Scientist: An exposed methionine lies on one strand of this target, a DUF424 family protein from Desulfurococcaceae, with two helices of an 83-residue minibinder meeting over it.

The target is: MGSRVRVYVKRYEVQGEVVVAACDEDVLGLRLVDQEANVVLDIDPRFYKGDLVDIEKAVEVLSNATIGNIAGENIVRIAIDRGLVHPEAVLRVKGVPVAMFTRI

The starting binder is: EEEKFTAKEILKEIKKLIQEVEKEYKEKGEENDEILNILFNMAQNLLINLVFIIEDDEDDEIEEVKREIKILKKLFEKLLKEQ

Predicted structure:
């Protein structure tokens, strides 16, 4: 989990918000379906595939977001550690965590 | 200009819905709530769709997002009543 963890990060400046999408490298493109829970998690490259960066850089970008949308065990865990995401506010689909957060 | 005002208003509504979902997760703790998970998933999809609508200048699709927000708010109200 050290410095080798890579995360896709894509930043959108839209209508006065800074929306940042991020996901672990290994979950990009997954479509996870939990029929029993009636949820579908689609880690769509169109939304998530931005720059591939060190997780430390990804967290820096997320810290400047007004709306964050993140998926994957590594980026979600460090976002929790940095106080961006409350650990209770995480949706898991087939073991893959996803979280959204807002600031300001 | 008129379209940007509408999209900005809708984005603020989505942001508020995300905040309300986060609040409900915090209040319920580690309990998995199927309805709350569905609301999270809907809010996420709305955010993504609105971002694409804004970036692609697909202003005629904003009305569908507005209708989905109303549905989501009604589901949220039902969740709160069933507590």
């Amino acid at each position: 989990m050290g410095s080798r963890v890579r995360v896709y990060v894509k930043r959108y400046e839209v209508q006065g918000e800074v929306v940042v999408a991020a996901c672990d490298e290994d979950v990009l493109g997954l479509r996870l379906v939990d029929q029993e829970a009636n949820v579908v998690l689609d880690i769509d490259p169109r939304f998530y595939k931005g720059d591939l960066v060190d997780i430390e850089k990804a967290v820096e970008v997320l810290s400047n977001a007004t709306i964050g949308n993140i998926a994957g065990e590594n980026i979600v865990r460090i976002a929790i550690d940095r106080g961006l995401v409350h650990p209770e506010a995480v949706l898991r689909v087939k073991g893959v965590p996803v979280a959204m957060f807002t600031r300001i | 200009e008129e379209e940007k005002f509408t999209a900005k208003e809708i984005l603020k509504e989505i942001k508020k819905l995300i905040q309300e979902v986060e609040k409900e997760y915090k209040e319920k703790g580690e309990e998995n709530d199927e309805i709350l998970n569905i609301l999270f998933n809907m809010a996420q999809n709305l955010l993504i769709n609105l971002v694409f609508i804004i970036e692609d200048d697909e202003d005629d699709e904003i009305e569908e997002v507005k209708r989905e927000i109303k549905i989501l708010k009604k589901l949220f109200e039902k969740l709160l009543k069933e507590q």

Colleague: That is target M100, touched by binder I18 from helix 1 and by F40 and Q44 from helix 2. The structures are computed, and each outcome reflects how a prediction model rates the interface, not a measurement. Each variant is compared with the parent sequence, the best design so far.

Scientist: What happens with K15M, Q19A, N37H and F52L?

Colleague: That variant scores below the parent sequence. Binder K15, on helix 1, makes a salt bridge with target E17 and a hydrogen bond to the backbone of R103. Methionine makes neither, and A19 loses the hydrogen bond to target T102. Those polar losses may be responsible, though L52 also leaves target F47.

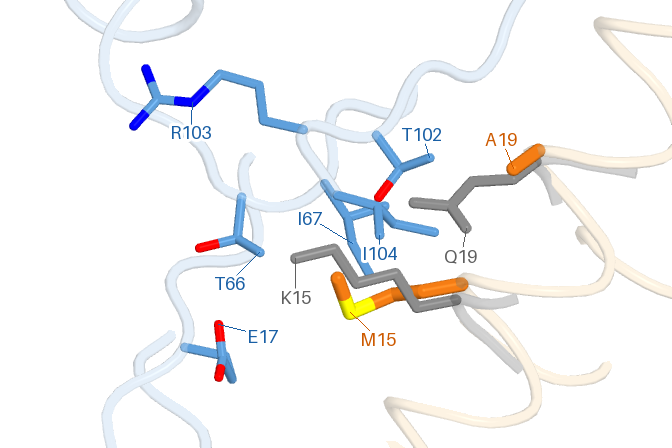
K15M and Q19A, with old side chains gray, new ones orange, and target residues including E17, T102 and R103 blue. Dashes in these pictures mark polar contacts in a single prediction; only those that persist from model to model count as bonds in the text.

Scientist: And L11V, K15E, F40Y and F52W?

Colleague: They are predicted to be very harmful, and the model cannot place the binder reliably. E15 would bring a negative charge toward target E17, while Y40 would add a hydroxyl to the nonpolar patch of target L91, V98, A99 and M100. Both explanations are guesses.

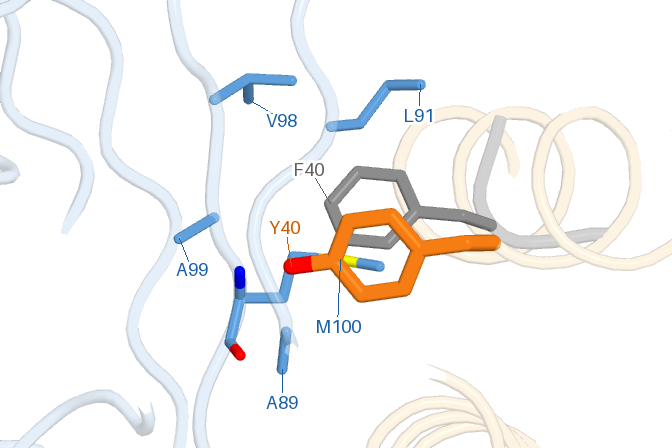
F40Y near target L91, V98 and M100, with the variant laid onto the earlier design's pose.

Scientist: What about E34D alone?

Colleague: It is predicted to be harmless, with no gain. This helix 2 glutamate only grazes target E36, so the shorter aspartate has little to lose by falling out of contact.

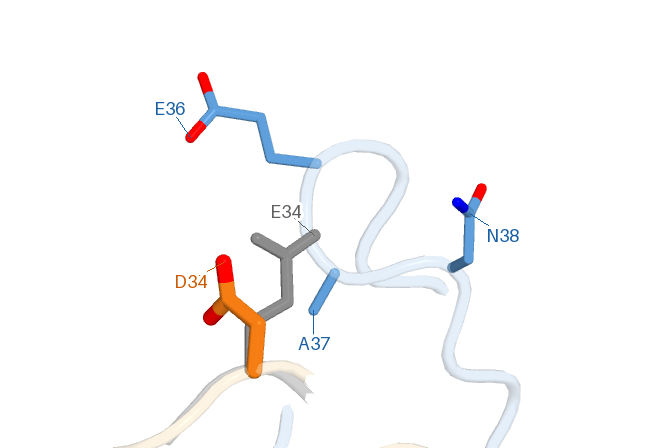
E34D near target E36, A37 and N38.

Scientist: How do K15L, Y25W, N41R and I54F fare?

Colleague: They score far below the parent sequence. L15 still lies against target I67 and T102 but lacks lysine's polar bonds. On helix 2, R41 gives up a hydrogen bond to the backbone of target V40. The new aromatic rings find no new partners to compensate.

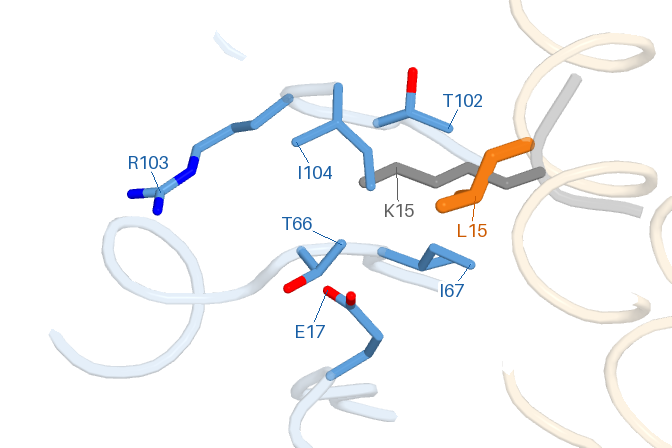
K15L near target E17, I67 and T102.

Scientist: Suppose the changes are K15V, I18E, G29L and F52V?

Colleague: The set is predicted to destabilize the complex greatly, leaving no trustworthy arrangement to inspect. Binder I18 normally rests on target M100 and T102, where burying a carboxylate could be costly. The lysine's salt bridge is also impossible with valine.

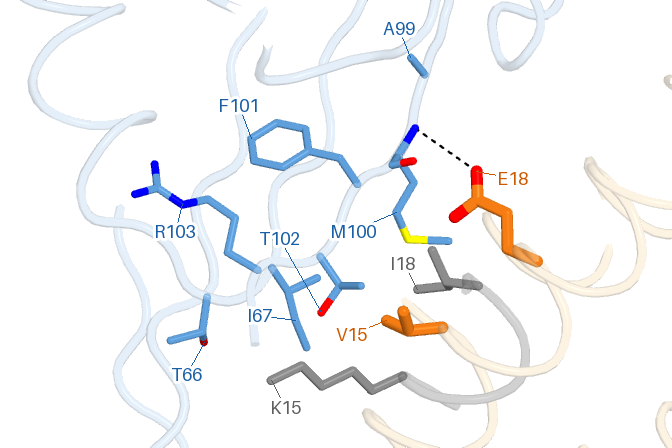
K15V and I18E near target I67, M100 and T102.

Scientist: What does E30K do?

Colleague: It scores level with the parent sequence and is not kept. Binder E30 sits in a loop near target E88, a like charge. Lysine removes that pairing and touches E88, so the repulsion seems to matter little.

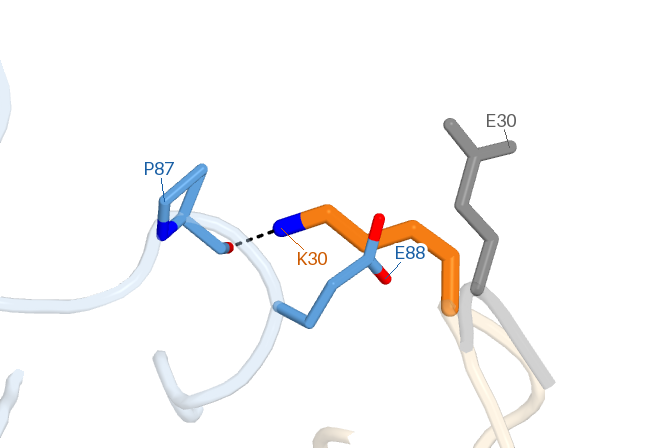
E30K beside target P87 and E88.

Scientist: And K15L with K26L, N37A and I38L?

Colleague: The prediction is strongly harmful. Position 15 again loses its polar bonds, and binder I18 and Q44 lose contact with target T102 and N69, respectively. Binder K8 picks up a salt bridge to target E17, but that does not rescue the variant.

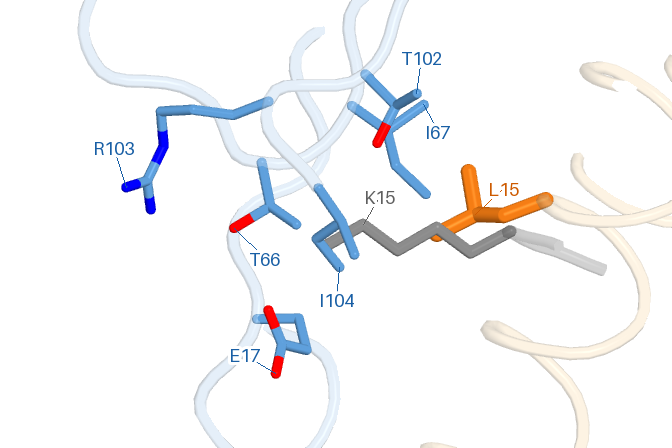
K15L among target E17, I67, T102 and R103.

Scientist: What comes of E30M, A43G, I48V and E55W?

Colleague: This variant scores far below the parent sequence, and its docking is too uncertain to read. Glycine may loosen helix 2 near target M100, and valine would offer target F47 less surface than isoleucine. Neither can be singled out.

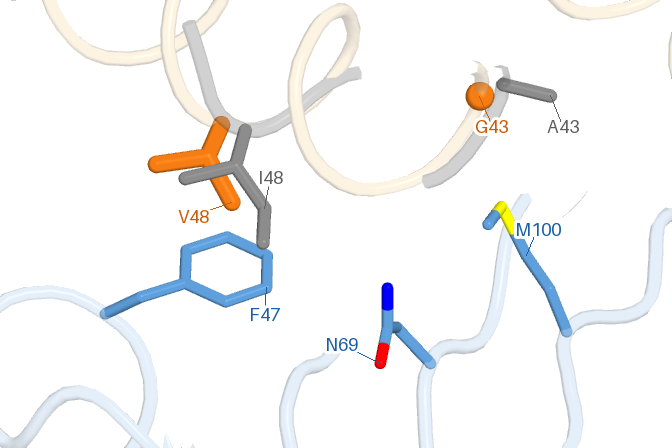
I48V and A43G near target F47, N69 and M100.

Scientist: How about K26A, F52M, I54V and E55M?

Colleague: Together they are predicted to be harmless, and the parent sequence stays. On helix 2, M52 keeps target F47 but leaves R46, and V54 keeps V14 but leaves Q15. Binder V51 gains contact with target V14 and F47, perhaps balancing those losses.

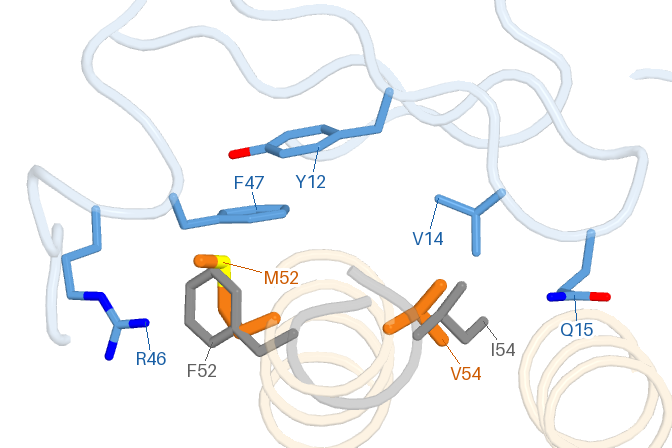
F52M and I54V near target V14, Q15, R46 and F47.

Scientist: What about Y25M by itself?

Colleague: It is predicted to stabilize the complex and is carried forward. The tyrosine on helix 1 touches only target A89, whereas methionine reaches A89, V90 and L91. A flexible nonpolar chain probably follows that loop better than a rigid ring.

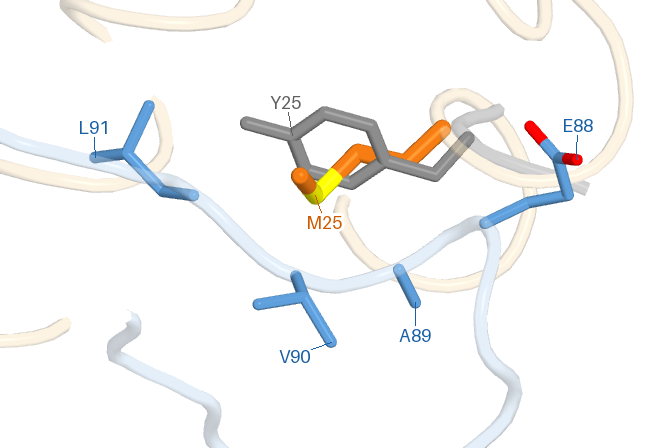
Y25M against target A89, V90 and L91.

Scientist: On that background, what do E2I, Q44S, F52M and E55L do?

Colleague: They score above the parent sequence, and all are kept. S44 loses glutamine's hydrogen bond to target Y48 but retains the one to N69 and still touches M100, so a small polar group seems sufficient. M52 adds target Y12 to R46 and F47, L55 stays on Y12, and I2 makes no lasting contact. Binder M25 slips off target L91. No single change can take the credit.

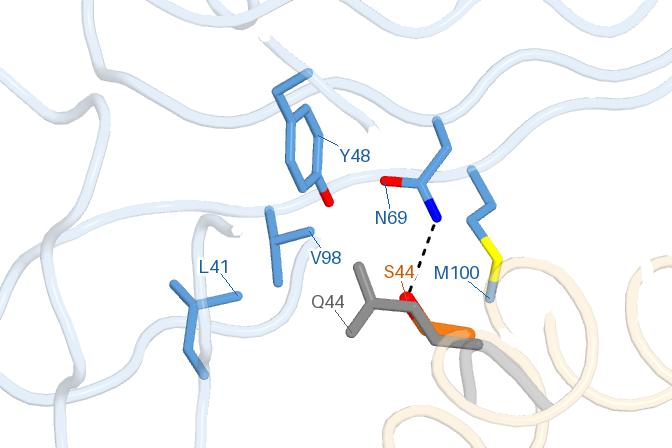
Q44S near target Y48, N69 and M100.

Scientist: And L11M, K26A, V51T and L55E?

Colleague: They are predicted to be helpful, giving a new parent sequence. M11 keeps target V14 and E17, A26 keeps H86, and T51 holds Y12 and F47 while leaving V19. The restored E55 touches target Y12 and V14, and binder D56 forms a salt bridge with target R46. These added contacts may contribute, but the cause is not isolated.

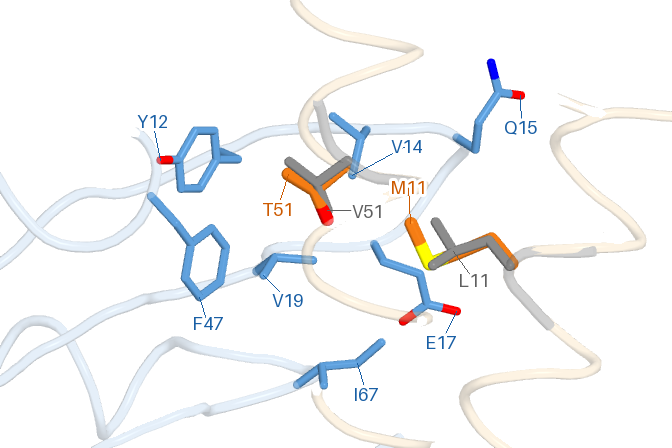
V51T and L11M near target Y12, V14, E17 and F47.

Scientist: Does N45D matter?

Colleague: It scores about the same as the parent sequence and is not adopted. Neither side chain at this helix 2 position stays in touch with the target, so the new charge has no obvious partner.

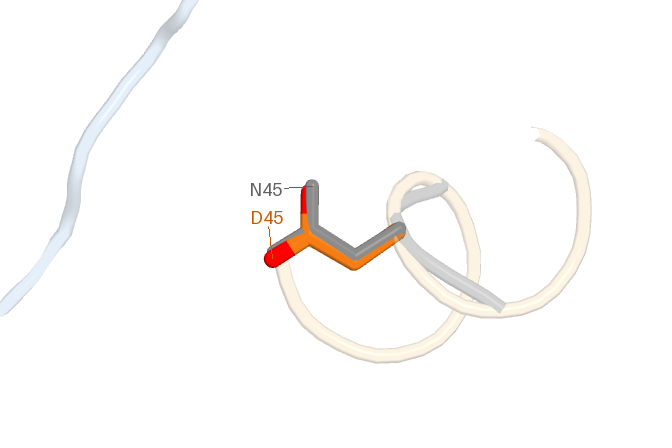
N45D, with no target residue close enough to draw.

Scientist: What of E22V, I38R, N41A and E68K?

Colleague: The combination is predicted to be harmless but is not retained. V22 and A41 lose hydrogen bonds to the backbones of target F101 and V40. They touch target A89 and L41, respectively, and binder N45 takes over the bond to V40, which may compensate. R38 stays on target N38, and K68 is off the interface.

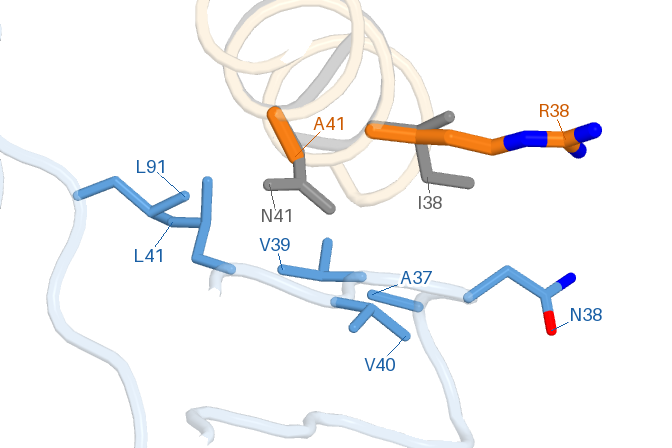
N41A and I38R near target N38, V39, V40 and L41.

Scientist: And D56S?

Colleague: It is predicted to destabilize the complex. The helix 2 aspartate pairs with target R46, while the short, neutral serine holds no contact. With only one change, the lost salt bridge is the likely cause.

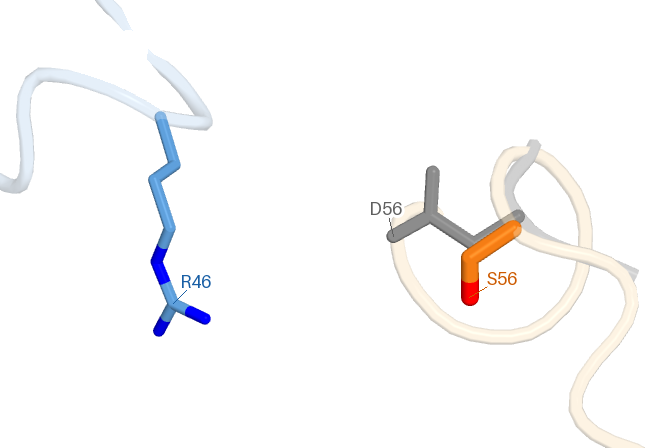
D56S beside target R46.

Scientist: What happens with A7T, K8H, K15I and E22F?

Colleague: They score far below the parent sequence. T7 and H8 gain hydrogen bonds to target Q15, but I15 shifts to target M100, F101 and T102 without lysine's polar bonds, and F22 loses the bond to the F101 backbone. Binder M11, I18 and M25 each lose a partner too, suggesting that helix 1 sits differently.

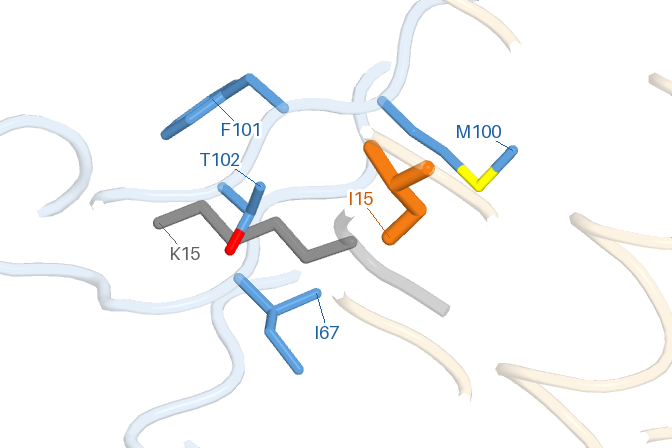
K15I near target I67, M100, F101 and T102, with the old binder laid onto the new pose.

Scientist: Which design is best overall?

Colleague: The one carrying E2I, L11M, Y25M, K26A, Q44S, V51T and F52M. It scores far above the starting binder, with a confidently predicted interface.

Its sequence is: EIEKFTAKEIMKEIKKLIQEVEKEMAEKGEENDEILNILFNMASNLLINLTMIIEDDEDDEIEEVKREIKILKKLFEKLLKEQ

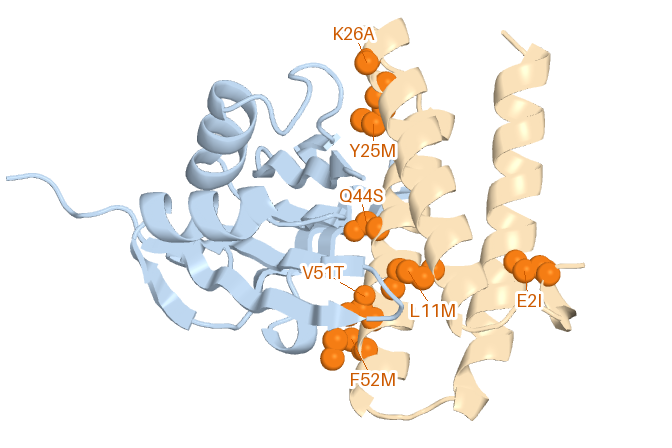
The final complex, with the target pale blue, the binder pale orange, and side chains that differ from the start as orange spheres.

Scientist: So what does this target want from a binder?

Colleague: The predictions favor a nonpolar center with charged partners on its flanks. Binder I18 and F40 cover target M100, while L47 and I48 meet I67 and F47, though none is changed alone. Single changes support methionine at binder position 25, against target A89 and V90, and aspartate at 56, opposite target R46. Lysine appears to suit position 15, facing target E17, since every variant replacing it scores lower, albeit always alongside other changes. Serine at 44 and methionine at 52 fit within a favorable set, and positions 30, 34 and 45 tolerate the single changes tried.

The predictions argue against removing the charges at 15 or 56 and, more tentatively, against adding polar groups at 18 or 40 or glycine within helix 2.